Scientist: The target is a KANL3/Tex30 alpha/beta hydrolase-like domain-containing protein from the Asgard group: MYSFDEIDIVGHAGSVPNEYLRLKRGTDKYAIVFPGRGYTTQAPLLYYTDRFLLHRGINVLNINYNYVNDQKFAAKTQEEQMEWLQDDVVAAYRSAEEQLEEEICCLVGKSLGTIALAYILDEIPASRRLRFIWHTPLILLPQIQRSIKEYTPDSLFVIGTEDPHYDEAVLSELVKTSDARKAVIEGANHGMEVSTDPRDLLQVMEQVVQSLDDYFES

The starting nanobody, numbered sequentially, is: EVQLVESGGGLVQPGGSLRLSCAASGFYIRYGRMSWVRQAPGKGLEWIGRIEASGDTKYNPSLESLVTISRDNSKNTLYLQMNSLRAEDTATYYCAHGKLRNGSGKYVMSYWGQGTTVTVSS

Predicted starting complex, target first:
Amino acid sequence: MYSFDEIDIVGHAGSVPNEYLRLKRGTDKYAIVFPGRGYTTQAPLLYYTDRFLLHRGINVLNINYNYVNDQKFAAKTQEEQMEWLQDDVVAAYRSAEEQLEEEICCLVGKSLGTIALAYILDEIPASRRLRFIWHTPLILLPQIQRSIKEYTPDSLFVIGTEDPHYDEAVLSELVKTSDARKAVIEGANHGMEVSTDPRDLLQVMEQVVQSLDDYFES
Amino acid sequence: EVQLVESGGGLVQPGGSLRLSCAASGFYIRYGRMSWVRQAPGKGLEWIGRIEASGDTKYNPSLESLVTISRDNSKNTLYLQMNSLRAEDTATYYCAHGKLRNGSGKYVMSYWGQGTTVTVSS
């Protein structure tokens, strides 16, 4: 149903690993997915988000940066680490724009990847209309709040009530300011898990996919 | 809007050298694949070579010893250095920007400049 390609993304420390999931029937649209620090594009939330996007005829470029076990990254200060992330993220966005014939329609960020979305908002022309999917967003960070308030991107926020970044007042303000949609998952933590029972994870994923479907229908 | 403007063509003596420039606007060449192509009078298009986003180059084997592709990312400009020019190198020289073709996974040259003419003559 789809093939795998890799495009040439050169970031801060050289090649940025990536995976372009391309529908064999062809399409004119793609999304870019930015994972968490340790929450990869193969983990359930992003795996099902990829499959939702592909089902709707949207190719998926997964950005597979891996900072968790990178000794050179670990040796940097926090400021230098964020500059490294910014370099990789901007390179991914620009390389996709310059190397893919398809048109970008959606950006997805998970946790650390929502900082990536904030960096990309500075790069997008005001005339470009994109959907932003913010999975477990780091909404308590001033950077995230400022970026959403400044750019008011077309957004869906997905977050659990047991996520350390969940604050009802902060989320409500961001939703109001950007006229966004939200999917608040009762009991879910930062990993979008409510218990150790795998059937509960399946129910959470069903809720998330339904929320994506509702968002794309609006 | 993507635009590519070649320059630096003109009359040059056999055995001479020439550097062509391609100024890009509407995108950043550092993130894309750029190519040089030429067309001699009355002949088809001949691929010269390309430079990848990584900076890696690949050349037409028949021209490899005569040409060097480089770029200056800060000026958003692509270069073609040509040495030991011969009369058969007389052509219009084009730069082109390549993209991954929708559905195929193969790069194609999607945008072209208007070209600059090089004449190698005594």

Colleague: All structures and binding effects here are computed from modelled interfaces, not measured.

Scientist: What does K99N with Y107F do?

Colleague: Binder Lys99 hydrogen-bonds to the target's Glu97 backbone, and binder Tyr107 to target Gln99. Computed binding goes down sharply, and the mutant has no reliable pose. Asparagine is shorter and phenylalanine lacks the hydroxyl, so either bond could be lost.

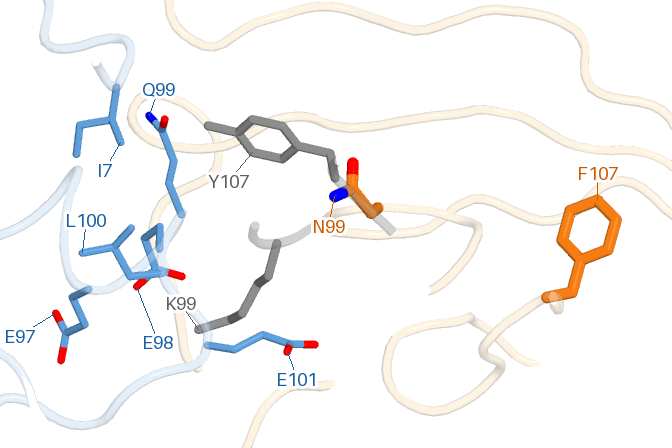
K99N and Y107F overlaid on the earlier pose near target Glu97 and Gln99, with old side chains gray, new ones orange and target residues blue. Only one of the repeated predictions is pictured each time, with dashes for its possible hydrogen bonds; the text counts only contacts that most of the models share.

Scientist: And L100T with R101Y?

Colleague: Binder Leu100 rests against the target's Tyr20 and Leu100, while binder Arg101 forms a salt bridge with target Glu101. This mutant ranks far worse. Its placement is uncertain, but it probably sacrifices both hydrophobic packing and charge pairing.

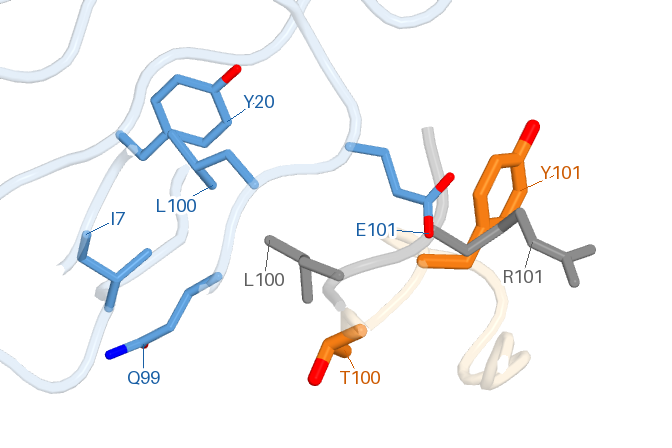
L100T and R101Y near target Tyr20, Leu100 and Glu101.

Scientist: How about Y31A with G105Y?

Colleague: In CDR1, Tyr31 lies across the target's helical Ala91, Arg94 and Glu98; in CDR3, Gly105 grazes target Asp5 and Arg22. Predicted binding is much weaker, with no dependable geometry. Alanine presumably cannot cover the helix as a ring does, though either mutation could be responsible.

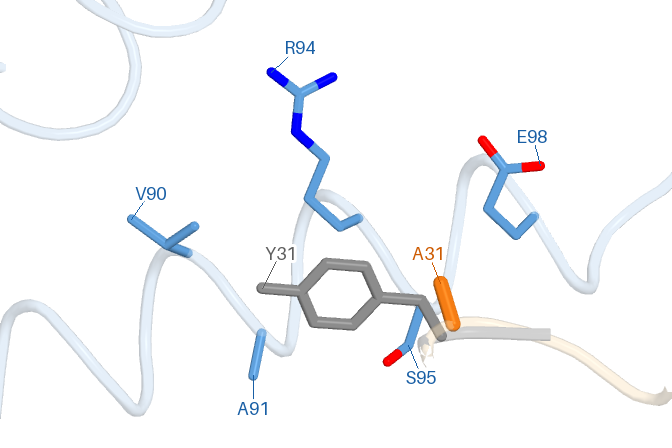
Y31A overlaid on the earlier pose beside target Ala91, Arg94 and Glu98.

Scientist: What happens with S54K and G103Y?

Colleague: Both binder residues make backbone hydrogen bonds, Ser54 to target Asp8 and Gly103 to target Arg22. The mutant ranks worse. Its contacts are unresolved, but bulkier residues might disturb those close backbone approaches.

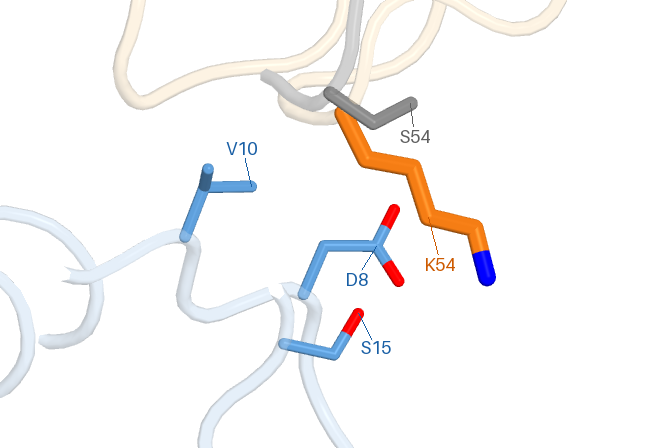
S54K near target Asp8 and Val10.

Scientist: And R101Y with Y107L?

Colleague: These replace the binder's partners for target Glu101 and Gln99, respectively. Computed binding goes down. No clear pose emerges, though tyrosine cannot keep the salt bridge and leucine's side chain cannot hydrogen-bond.

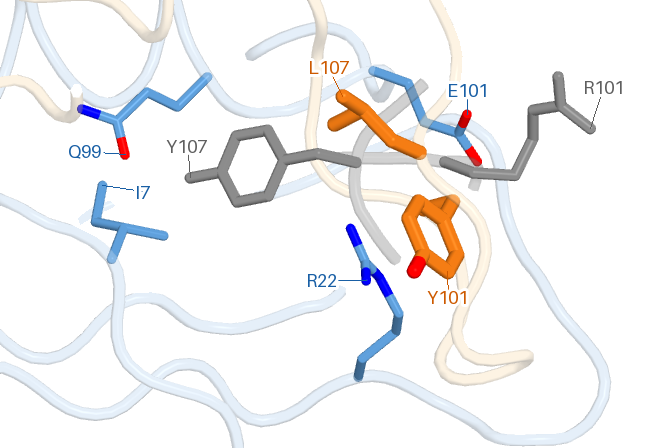
R101Y and Y107L near target Gln99 and Glu101.

Scientist: What about S54Y with S110R?

Colleague: Binder Ser54 bonds to target Asp8, while binder Ser110 only brushes target Glu101. The mutant is predicted to bind far more weakly and cannot be placed reliably. Either larger side chain might crowd the interface.

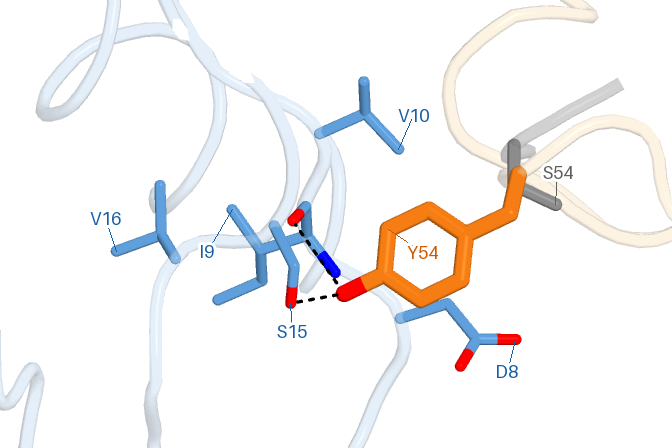
S54Y near target Asp8, Val10 and Ser15.

Scientist: And S54D alone, at that same contact with target Asp8?

Colleague: It ranks far worse, without a settled pose. Repulsion is a plausible cause, since it adds a negative charge where binder Glu52 already sits close to the target's aspartate.

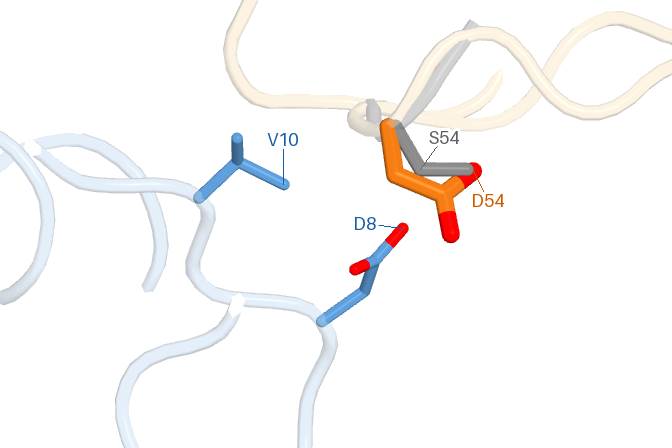
S54D overlaid on the earlier pose near target Asp8 and Val10.

Scientist: How does G32K with S54W fare?

Colleague: Binder Gly32 skims target Glu98 and Gln99, and binder Ser54 has its backbone bond to target Asp8. Computed binding drops steeply. The arrangement is uncertain, but both positions may lack room for large residues.

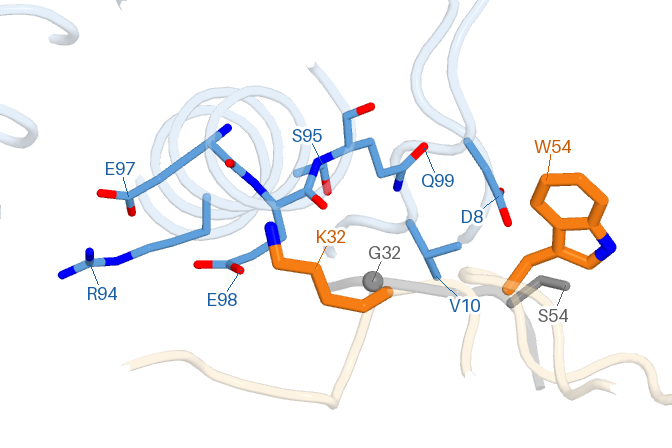
G32K and S54W overlaid on the earlier pose near target Asp8, Glu98 and Gln99.

Scientist: What does G32L do by itself, replacing that lightly touching glycine?

Colleague: Predicted binding is much weaker, with no trustworthy pose. A glycine making little contact may still occupy a tight space, here against the target helix.

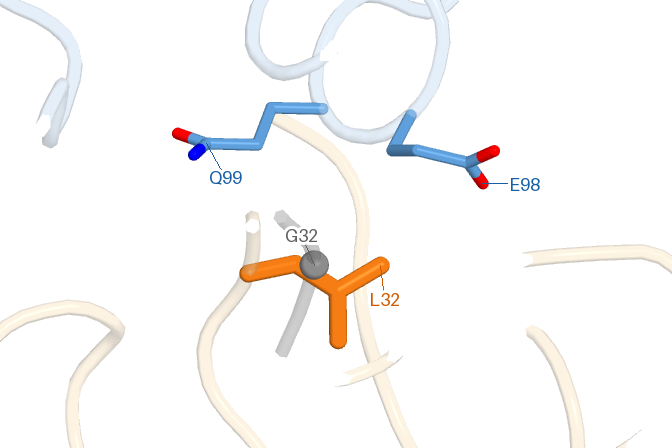
G32L beside target Glu98 and Gln99.

Scientist: And K99Q?

Colleague: Besides bonding to the target's Glu97 backbone, binder Lys99 lies against target Glu98, Gln99 and Glu101. The mutant ranks far worse, and its contacts are unclear. Glutamine can still donate hydrogen bonds, so this acidic patch probably favors lysine's charge or reach.

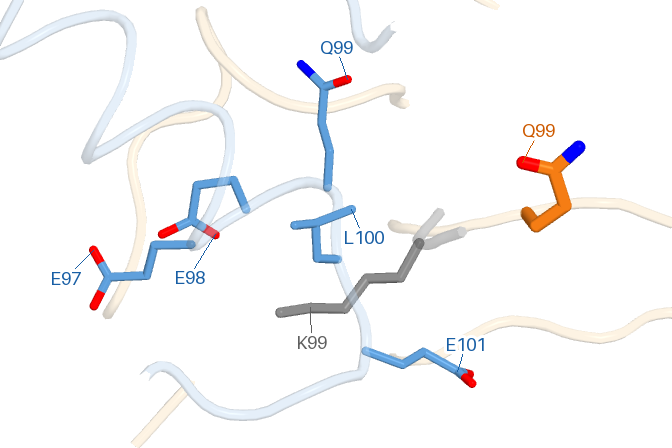
K99Q overlaid on the earlier pose near target Glu97, Glu98 and Glu101.

Scientist: What about G98L with N102Q?

Colleague: In CDR3, Gly98 grazes target Glu98, while Asn102 bonds to target Thr27 and Glu101 and touches target Glu102. Computed binding goes up, making this the best design so far. Binder Leu98 makes little contact, but Gln102 now meets target Arg22 and keeps its backbone bond to target Glu101. Binder Arg33 gains a salt bridge to target Asp8 as binder Ala53 loses its bond there. Binder Leu100 also trades target Tyr20 for Asp5 and Arg22. The gain may reflect this wider resettling, and neither mutation can be credited alone.

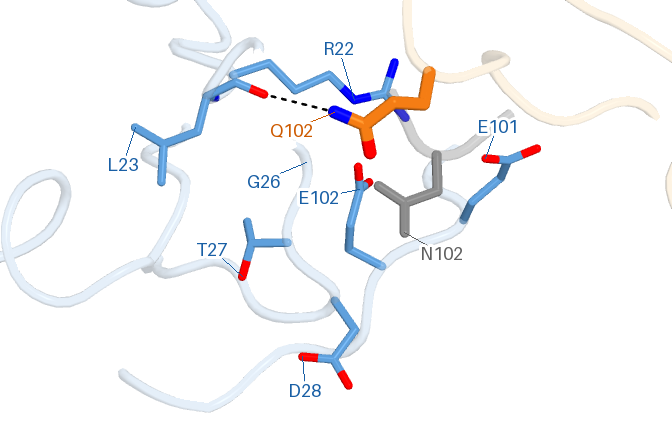
N102Q near target Arg22, Thr27 and Glu101.

Scientist: On that background, what do R33E and A53L do?

Colleague: Binder Arg33 has that salt bridge, and Ala53 lightly touches target Asp8, Val10 and Gln99. The mutant is predicted to bind much more weakly, with no convincing pose. Glutamate probably repels target Asp8, and leucine may add crowding.

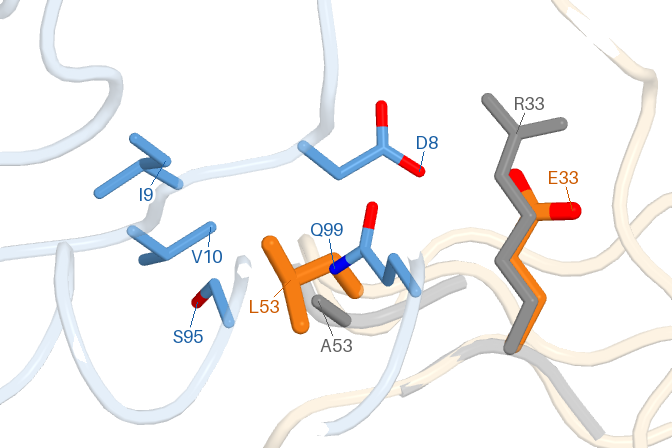
R33E and A53L overlaid on the earlier pose near target Asp8, Val10 and Gln99.

Scientist: And L100Y with V108K?

Colleague: Binder Leu100 nestles among target Asp5, Arg22 and Leu100 and pairs backbones with target Gln99. Binder Val108 hardly reaches target Glu101. This mutant ranks far worse. Tyrosine may not fit the leucine's space, but without a reliable pose the cause stays open.

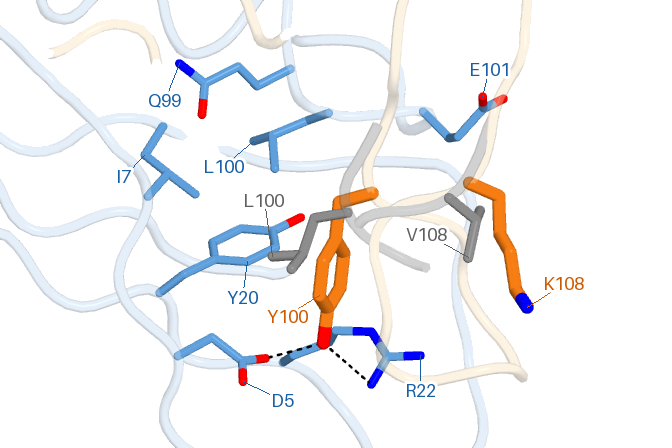
L100Y and V108K near target Arg22, Leu100 and Glu101.

Scientist: How about G32S with S54T?

Colleague: Binder Gly32 skims target Glu98 and Gln99, and binder Ser54 now just brushes target Val10. Predicted binding is stronger, so both mutations carry forward. Binder Thr54 presses against target Val10, binder Ala53 regains its backbone bond to target Asp8, and binder Ser32 touches little. Threonine's extra methyl may suit the valine without much bulk, though its effect is not isolated.

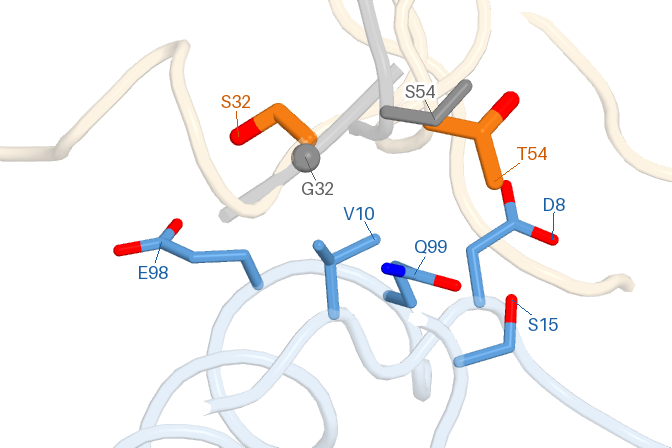
G32S and S54T near target Asp8, Val10 and Glu98.

Scientist: What happens with S104D and Y107F?

Colleague: Binder Ser104 grazes target Arg22, while binder Tyr107 both bonds to and leans on target Gln99. Computed binding goes down. Neither new residue holds a steady contact, and new bonds elsewhere, including binder Arg33 to target Gln99, apparently do not compensate. The missing hydroxyl may matter, as may the added charge.

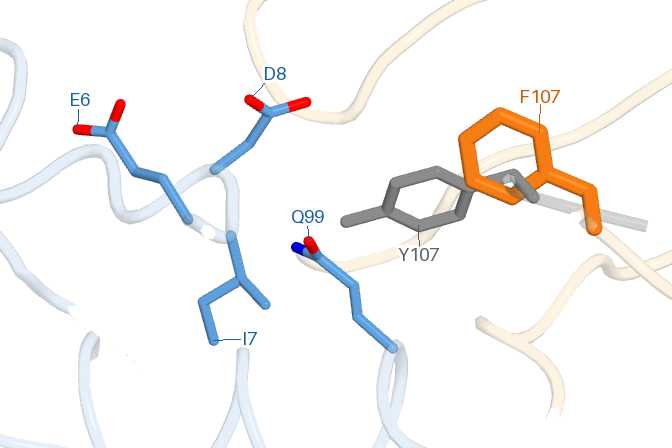
Y107F near target Ile7 and Gln99.

Scientist: And R33W?

Colleague: Binder Arg33 pairs its charge with target Asp8. The mutant is predicted to bind more tightly and becomes the best design so far. Binder Trp33 hydrogen-bonds to target Asp8 and lies against both it and target Gln99, while binder Tyr28, Thr54 and His97 gain packing. The indole seems to preserve a hydrogen-bond donor while adding a broad surface, neither of which glutamate offers.

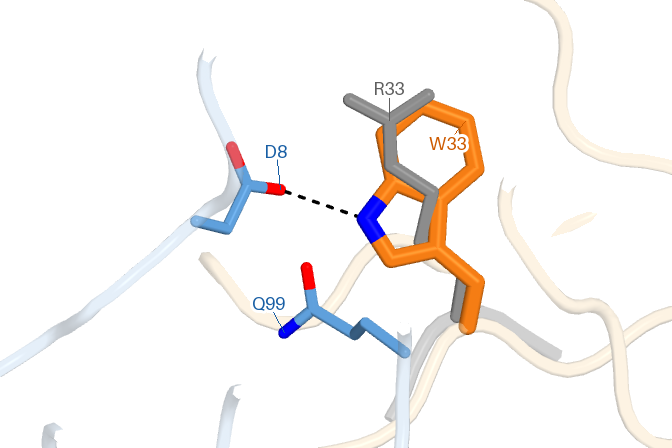
R33W beside target Asp8 and Gln99.

Scientist: What about S32Y with Q102H?

Colleague: Binder Ser32 scarcely meets target Glu98, while Gln102 now bonds to the target's Thr27, Glu101 and Glu102. The mutant ranks far worse and has no well-defined pose. Crowding at binder position 32 would fit the lysine and leucine results, though histidine could also disrupt the glutamine's bonds.

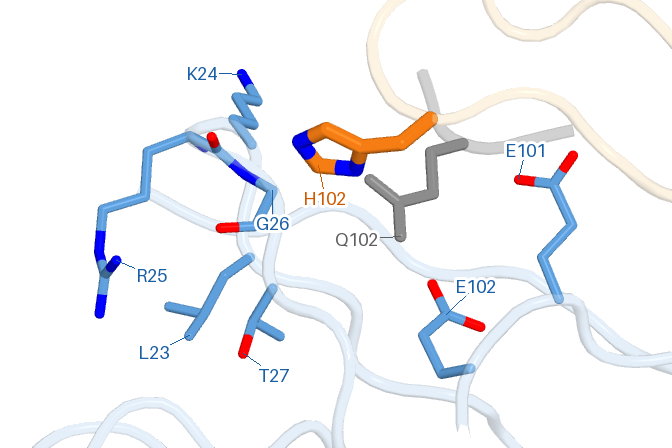
Q102H overlaid on the earlier pose near target Thr27, Glu101 and Glu102.

Scientist: Which design ranks best overall?

Colleague: The one carrying G32S, R33W, S54T, G98L and N102Q. It ranks far better than the start, and its interface is predicted with confidence.

Its sequence is: EVQLVESGGGLVQPGGSLRLSCAASGFYIRYSWMSWVRQAPGKGLEWIGRIEATGDTKYNPSLESLVTISRDNSKNTLYLQMNSLRAEDTATYYCAHLKLRQGSGKYVMSYWGQGTTVTVSS

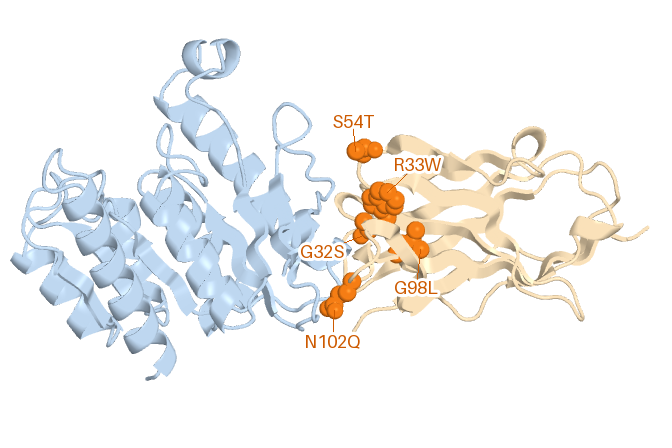
The final complex, with the target pale blue, the binder pale orange and side chains that differ from the start as orange spheres.

Scientist: So what does this target want from a binder?

Colleague: The predictions favor aromatic cover over the target helix from binder Phe27, Tyr28 and Tyr31, with Tyr107 bonding to target Gln99. Along the acidic stretch from target Glu97 to Glu102, they favor a CDR3 with positive Lys99 and Arg101, hydrophobic Leu100 and polar Gln102. Around target Asp8 and Val10, they favor a large hydrogen-bond donor at binder position 33 and a compact threonine at 54.

They disfavor bulk at binder positions 32 and 54, added negative charge near target Asp8, and loss of CDR3's positive charges. Single mutations support the preferences at binder positions 32, 33, 54 and 99 most directly; the others rest on paired mutations or modelled contacts and are less certain.